The target is the proteinase inhibitor I42 chagasin domain-containing protein from Nocardia, possibly just one domain of it.

Target sequence: MTGVLAAAAGCAATADPAPVSPELGTEFTLAPGETVRLDGDRLVVSFGDVPADSRCPAGADCVWEGDATVVTEVTAGGQRSRSELHTNSRFATGVTVGGYRIDLVSLRPSPPADGAVPAGDYRADLLVTRA

Starting minibinder: QNPPENIKMLGPNELEFELKGKNYLAVKEDGKLYLYDLDSDDPDDYREITKEELDKMLDAAVAQ

Backbone model:
Amino acid sequence: MTGVLAAAAGCAATADPAPVSPELGTEFTLAPGETVRLDGDRLVVSFGDVPADSRCPAGADCVWEGDATVVTEVTAGGQRSRSELHTNSRFATGVTVGGYRIDLVSLRPSPPADGAVPAGDYRADLLVTRA
Amino acid sequence: QNPPENIKMLGPNELEFELKGKNYLAVKEDGKLYLYDLDSDDPDDYREITKEELDKMLDAAVAQ
Repeated sequence: MTGVLAAAAGCAATADPAPVSPELGTEFTLAPGETVRLDGDRLVVSFGDVPADSRCPAGADCVWEGDATVVTEVTAGGQRSRSELHTNSRFATGVTVGGYRIDLVSLRPSPPADGAVPAGDYRADLLVTRA
Repeated sequence: QNPPENIKMLGPNELEFELKGKNYLAVKEDGKLYLYDLDSDDPDDYREITKEELDKMLDAAVAQ
């Protein structure tokens, strides 16, 4: 009797697949410090950090939705620019750089009721179109 | 456009803003919205408002 179907090594460390390069017009997600190349490497977009987050916590009853600031860097045509994108539609939720429009679609997760989102847990959902 | 300096988010329950030269504080308490006149010395110079009214005021404050 061979009862040997215990998986050796628990989690095999497989090579991660190459990062998917999103197409223009298709949403993609970045974690803080991540960078993607788009439009045949003509455009580079990175998510820096979230220096301010006053969004309404999940499940709370707030005076308004609040806002979070998402720092991005965009390199197009050899020019690097830094932009602050906002989650609140009353503010700048996108930027036009080098013939591209970069929009912050959403920022996940919402803050917890009793604290802040850990910096490494943020996920920025972005959309880039040709301007 | 960056958030204008005339709107200050103090937190989810408190929002300070300026509109047409007047300073206001919007506060949510016990499920109700209140608007305070920050330029008044009268602690009773406030009123209950609707979310729709607050949204219109904030839209105007951003646009000025």

All structures and binding outcomes here are computed predictions, not measurements.

The first mutant is L15M+D59Q. The binder's Leu15, on its second strand, rests against target Trp64, while Asp59, on its helix, forms a salt bridge with target Arg90. Predicted affinity falls, and the starting design remains the current lead. The mutant has no reliable docked position. Losing the charge at 59 is a plausible cause, but the two substitutions cannot be separated.

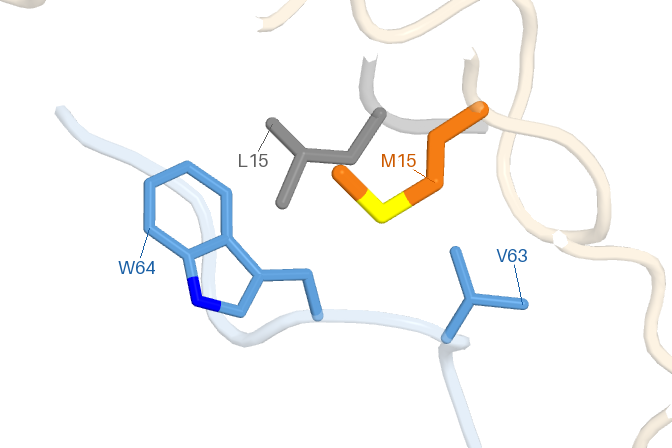
L15M beside target Val63 and Trp64, with the old side chain in gray, the new one in orange and target residues in blue. Throughout, dashed lines are the polar contacts of just the one model drawn; the description keeps to bonds found in a majority of the models.

Q1W+D59Q pairs the same helix substitution with one at the binder's N-terminus, where Gln1 grazes target His86, Phe91 and Ala92. The modelled interaction gets weaker, and again the binder cannot be placed with confidence. Suspicion falls on the shared D59Q, although neither mutant isolates it.

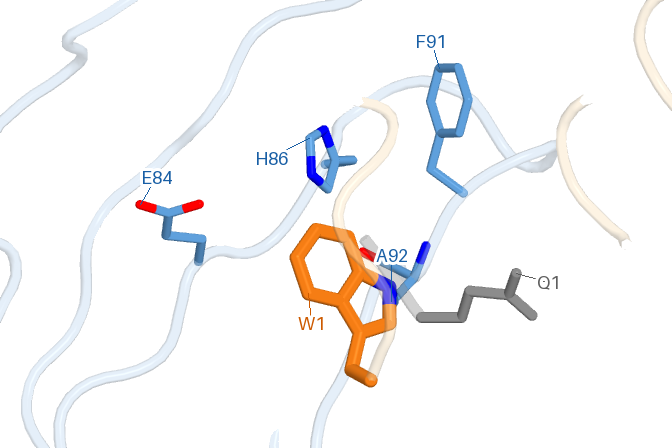
Q1W with target Glu84, His86, Phe91 and Ala92.

D55A removes the helix's other salt bridge to target Arg90. Predicted affinity holds steady. Ala55 hardly reaches the arginine, and binder Lys28 loses its hydrogen bond to the backbone of target Cys62, but binder Lys51 gains a salt bridge to target Asp61. The old bridge seems either dispensable or compensated. A tie does not replace the current lead, so the substitution is set aside.

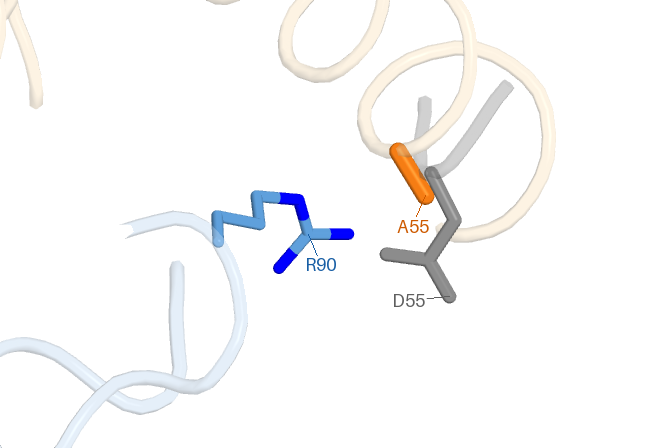
D55A next to target Arg90.

D59E keeps the charge that binder Asp59 offers target Arg90 and lengthens the side chain by one carbon. Predicted affinity drops, with no dependable pose to inspect. Charge alone is apparently not enough here, and the shorter reach of aspartate may be what suits the salt bridge.

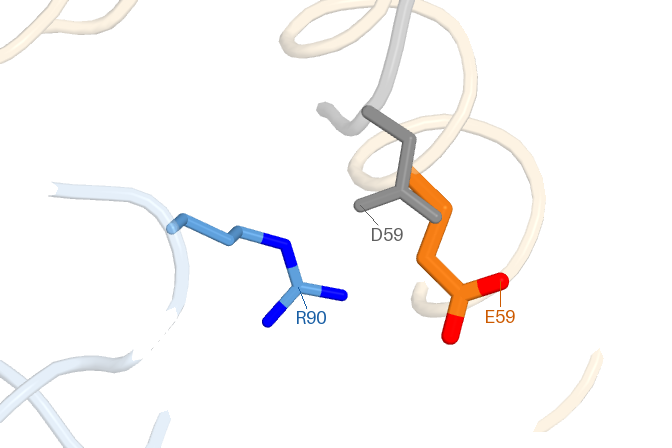
D59E next to target Arg90.

In the binder's N-terminal loop, N2S replaces an asparagine that brushes target Glu84 and His86. The modelled interaction is about as strong as before. Serine skims the same residues plus target Phe91, and binder Met9 picks up target Ser54. Such a glancing position probably contributes little with either side chain.

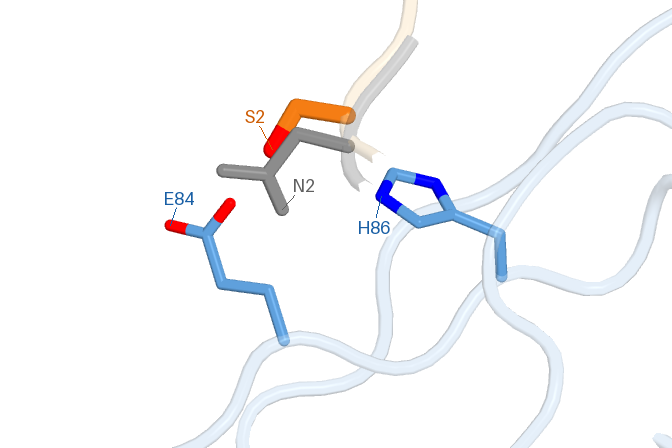
N2S near target Glu84 and His86.

A26F+L54M alters two binder residues at the fringe of target Val63, one on the third strand and one on the helix. Predicted affinity is essentially unchanged. Both new side chains still only graze the valine, so the extra hydrophobic surface appears to go unused.

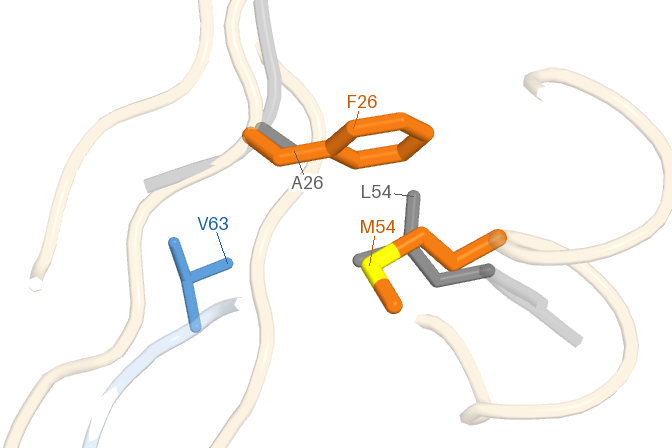
A26F and L54M around target Val63.

L15I swaps the binder leucine lying against target Trp64 for its beta-branched isomer. This leaves predicted affinity level. Ile15 contacts both Val63 and Trp64 on the target, while binder Leu58 slips off target Arg90, and the gain and loss may cancel.

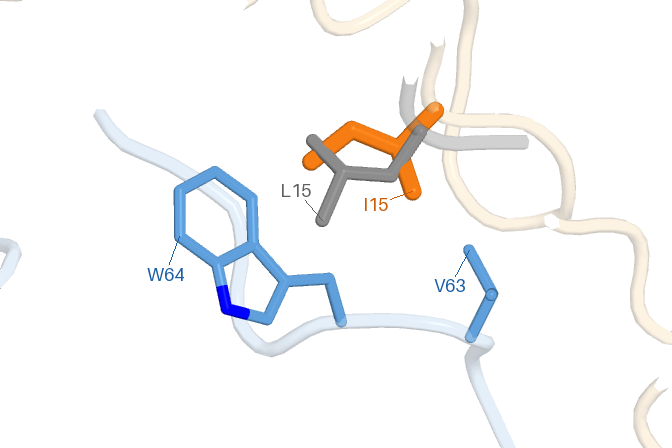
L15I with target Val63 and Trp64.

A26R+L58E introduces two charges into the binder. Ala26 lies at the edge of target Val63, and Leu58 sits against target Trp64 and Arg90. The modelled interaction weakens, and no trustworthy complex emerges. Placing charge beside a hydrophobic patch can carry a desolvation cost, and either substitution could be responsible.

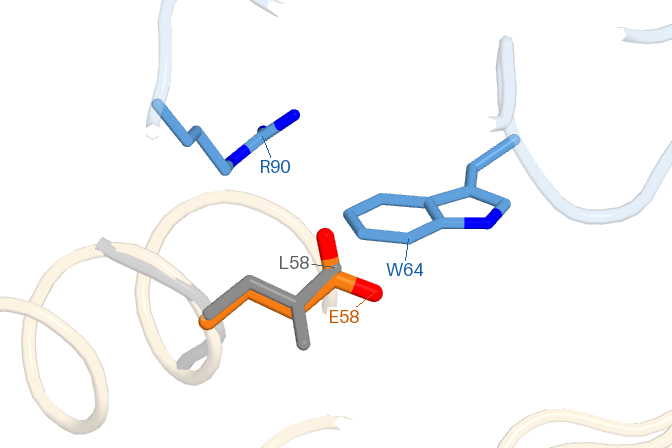
L58E laid onto the earlier design's pose, with target Trp64 and Arg90.

G31E adds an acidic side chain to a binder loop that only just meets target Asp61. There is no real change in predicted affinity. The glutamate stays at the margin, perhaps too loosely engaged for the like charges to matter, and binder Met9 again gains contact with target Ser54.

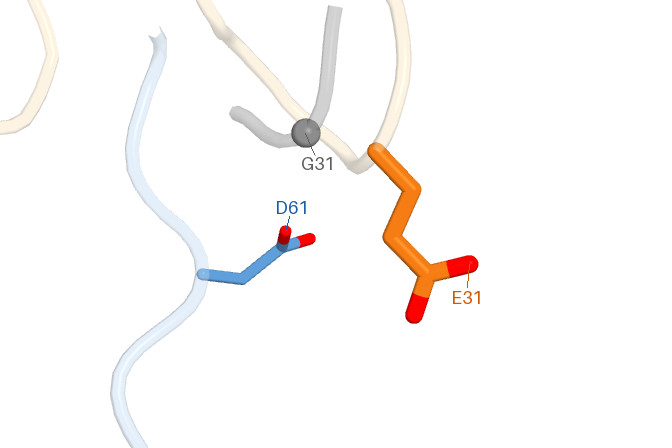
G31E near target Asp61.

L58S puts a small polar residue where the binder's leucine leans on target Trp64 and Arg90. The modelled interaction keeps roughly its strength. Serine scarcely touches either partner, and binder Lys28 loses its hydrogen bond to target Cys62, but binder Val62 settles against target Phe91. That contact may compensate, and a large side chain at 58 does not look essential.

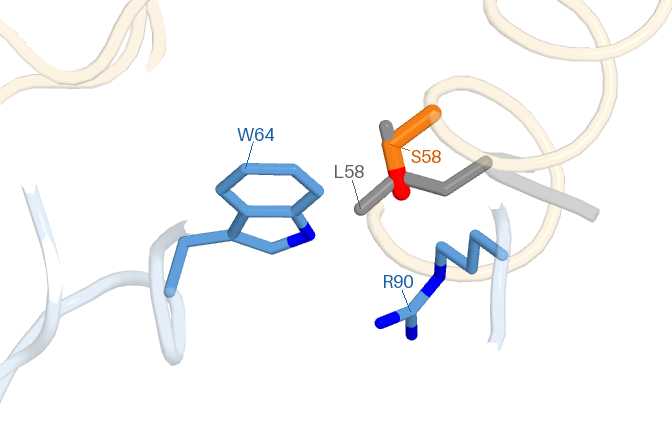
L58S with target Trp64 and Arg90.

E5K+A60E changes the charge at binder Glu5, in a loop, and Ala60, on the helix, neither of which has a consistent target contact. Predicted affinity stays about where it was. Binder Val62 gains contact with target Phe91, but the new side chains find no steady partners, which probably explains the indifference.

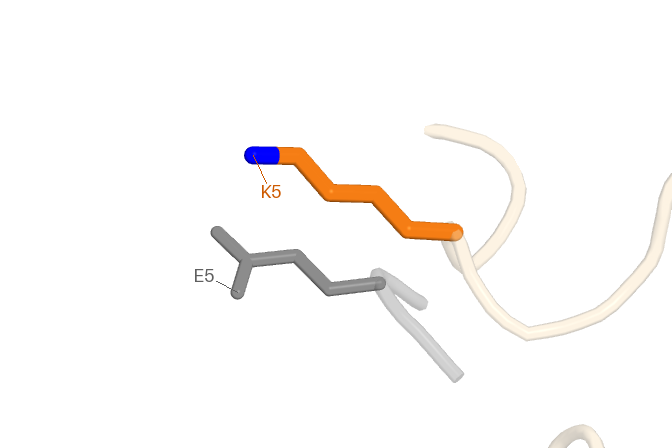
E5K, with no target residue close enough to be drawn.

P4E replaces a binder loop proline that lies against target Phe91. The result is a tie in predicted affinity. Glu4 keeps that contact and hydrogen-bonds to target His86, and binder Ile7 also reaches Phe91. However, binder Pro3 lets go of both rings, so the loop seems to trade one set of interactions for another.

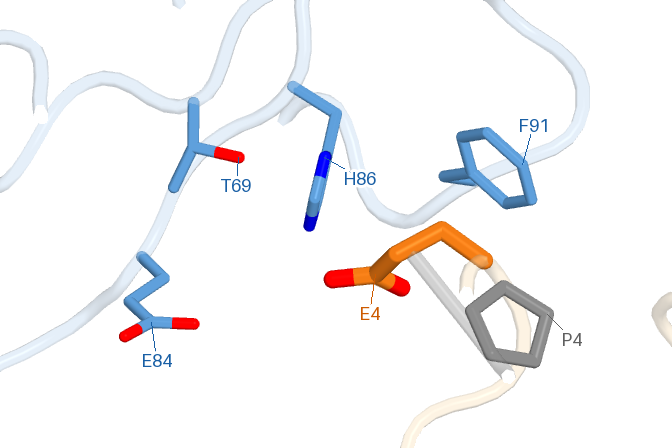
P4E with target Thr69, Glu84, His86 and Phe91, the old binder laid onto the new pose.

N13Y sits in the loop between the binder's first two strands, where asparagine lightly touches target Asp61, Cys62 and Val63. Predicted affinity rises, and this mutant becomes the current lead. Tyr13 lies against Asp61 and Cys62, and its broad ring likely covers a stretch of target loop that asparagine could only skim. Elsewhere, binder Asp55 now sits close to the like-charged target Glu65.

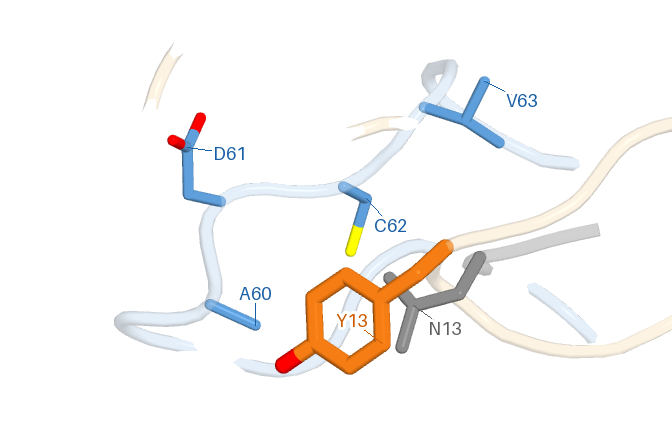
N13Y with target Ala60, Asp61, Cys62 and Val63.

With Tyr13 in place, P12W+L58V changes binder Pro12, whose backbone hydrogen-bonds to that of target Val63, and Leu58, which contacts target Trp64 and Arg90. The modelled interaction is neither stronger nor weaker. Trp12 keeps the backbone bond and rests on target Pro57 and Cys62. Val58 retains only Trp64, and binder Asp55 also loses its packing against Arg90. Gains in the loop may offset losses along the helix.

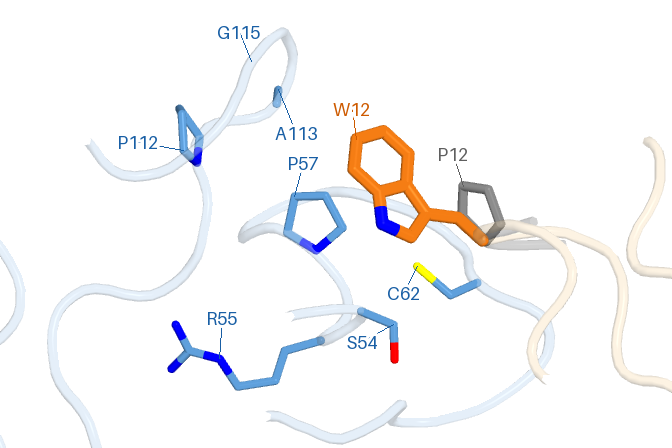
P12W among target residues including Ser54, Arg55, Pro57 and Cys62.

D55A+A61V makes two changes to the binder helix. Asp55 packs and forms a salt bridge with target Arg90 while lying near target Glu65, and Ala61 has no lasting target contact. The modelled interaction gets stronger, so both substitutions join N13Y in the current lead.

Ala55 only brushes Arg90, and Val61 finds no steady partner. Binder Met9 and Pro12 gain contacts with target Asp67 and Cys62 respectively, while binder Lys28 loses its hydrogen bond to Cys62 and binder Val62 leaves Arg90. Relief of repulsion from Glu65 would fit D55A being neutral earlier, before that close approach appeared. Still, an indirect contribution from A61V cannot be excluded.

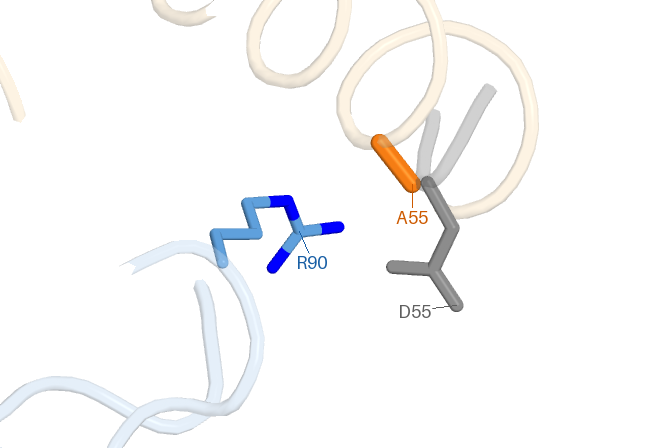
D55A beside target Arg90.

M9I+A26W alters two binder strands. Met9, on the first, contacts target Ser54, Trp64 and Asp67, while Ala26 just reaches target Val63. Predicted affinity falls sharply, and the binder has no reliable placement. A branched isoleucine may fit poorly by Trp64, or tryptophan may be too bulky at a site that accepted phenylalanine. The pair does not reveal which.

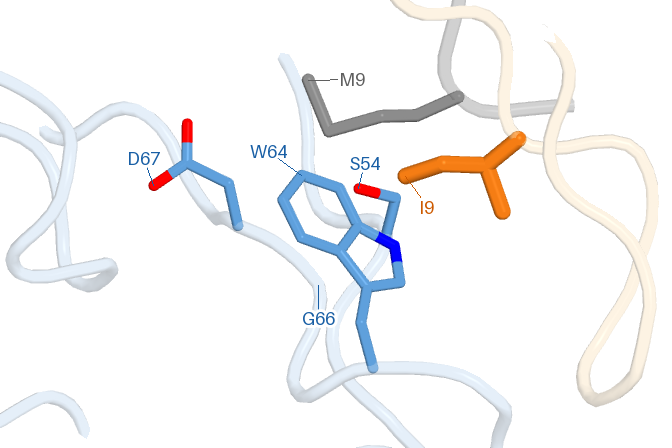
M9I with target Ser54, Trp64, Gly66 and Asp67.

M9H changes only that methionine, offering a polar ring to target Ser54, Trp64 and Asp67. Predicted affinity hardly moves. His9 makes no stable target contact, and its neighbours adjust: binder Leu10 meets Trp64, the backbone of binder Gly11 hydrogen-bonds to it, and binder Pro12 reaches Ser54. Binder Ile7 and Leu15 lose contact with target Trp64 and Val63 respectively. The methionine's packing appears replaceable.

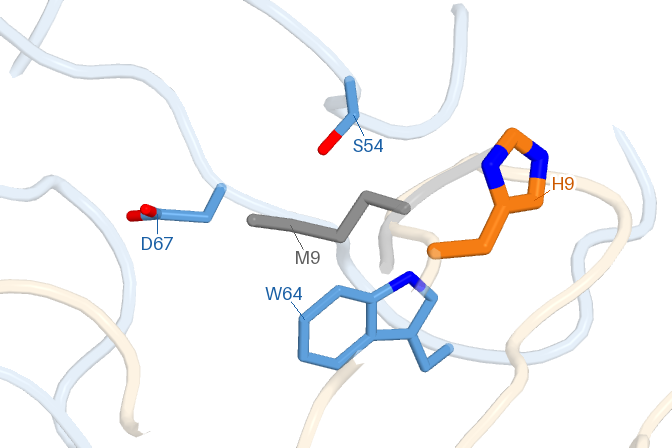
M9H with target Ser54, Trp64 and Asp67.

P12L replaces the binder proline that touches target Pro57 and Cys62 and shares a backbone hydrogen bond with target Val63. The modelled interaction is comparable in strength. Leucine preserves all of these, while binder Lys28 regains its hydrogen bond to Cys62 and binder Met9 leaves target Asp67. The backbone bond survives with proline, tryptophan and leucine, suggesting that it matters more than the choice among them.

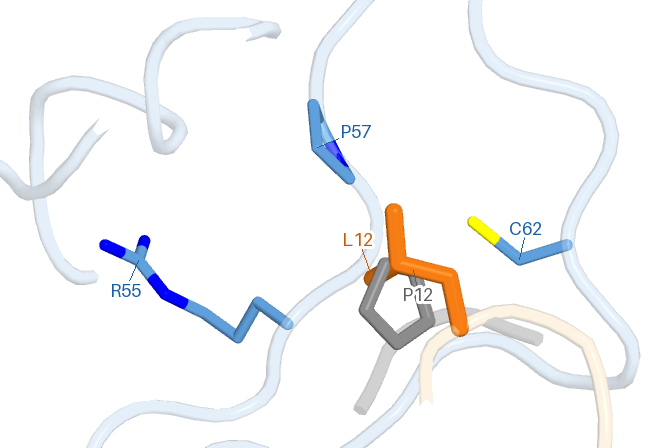
P12L with target Arg55, Pro57 and Cys62.

M9S shortens the binder side chain that lies across target Ser54, Trp64 and Asp67. Predicted affinity goes up, making this the current lead. Ser9 only skims Ser54 and Trp64, and binder Pro12 loses its packing with target Cys62, so the contacts do not explain the gain. One possibility is that a small residue lets the surfaces settle more easily than methionine, histidine or isoleucine would.

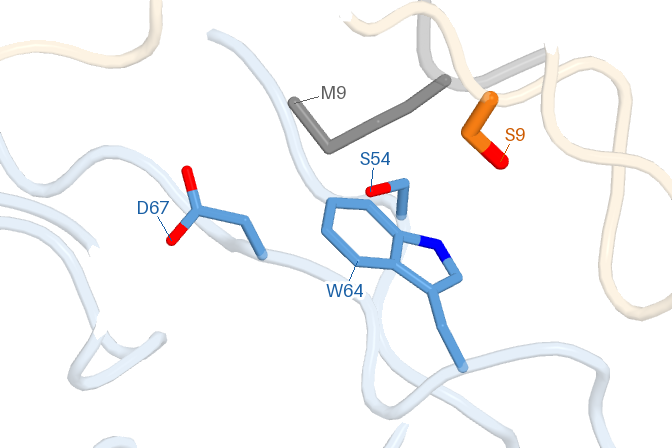
M9S with target Ser54, Trp64 and Asp67.

The best design overall is M9S+N13Y+D55A+A61V. Its predicted affinity is far above that of the starting design, and its interface is modelled with confidence.

Final sequence: QNPPENIKSLGPYELEFELKGKNYLAVKEDGKLYLYDLDSDDPDDYREITKEELAKMLDAVVAQ

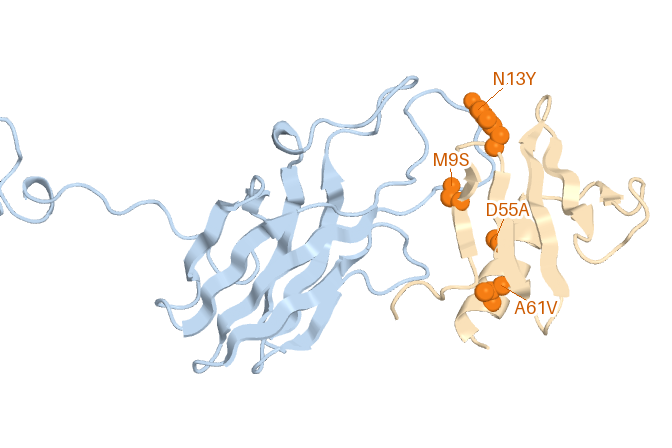
The whole final complex, with the target in pale blue, the binder in pale orange and the side chains that differ from the start as orange spheres.

For this target, the predictions favor a binder that grips the loop from Asp61 to Trp64. Hydrophobic binder residues Ile7, Leu15, Leu33, Leu54 and Leu58 surround target Val63 and Trp64, although position 58 tolerates smaller side chains. Binder position 12 supplies a backbone hydrogen bond to Val63, a tyrosine at 13 covers target Asp61 and Cys62, and Lys28 pairs its positive charge with Asp61. At a second patch, binder Pro3, Pro4, Ile7 and Val62 gather around target Phe91, the backbone of Gln1 bonds to target Ala92, and a short acid at 59 bridges to target Arg90.

The predictions also favor serine over methionine at binder position 9 and, with Tyr13 present, alanine at 55 together with valine at 61. They argue against replacing binder Asp59, even with glutamate, against charging positions 26 and 58 together, and against combining isoleucine at 9 with tryptophan at 26. The substitutions tried at peripheral binder positions 2, 5, 31 and 60 bring no predicted benefit.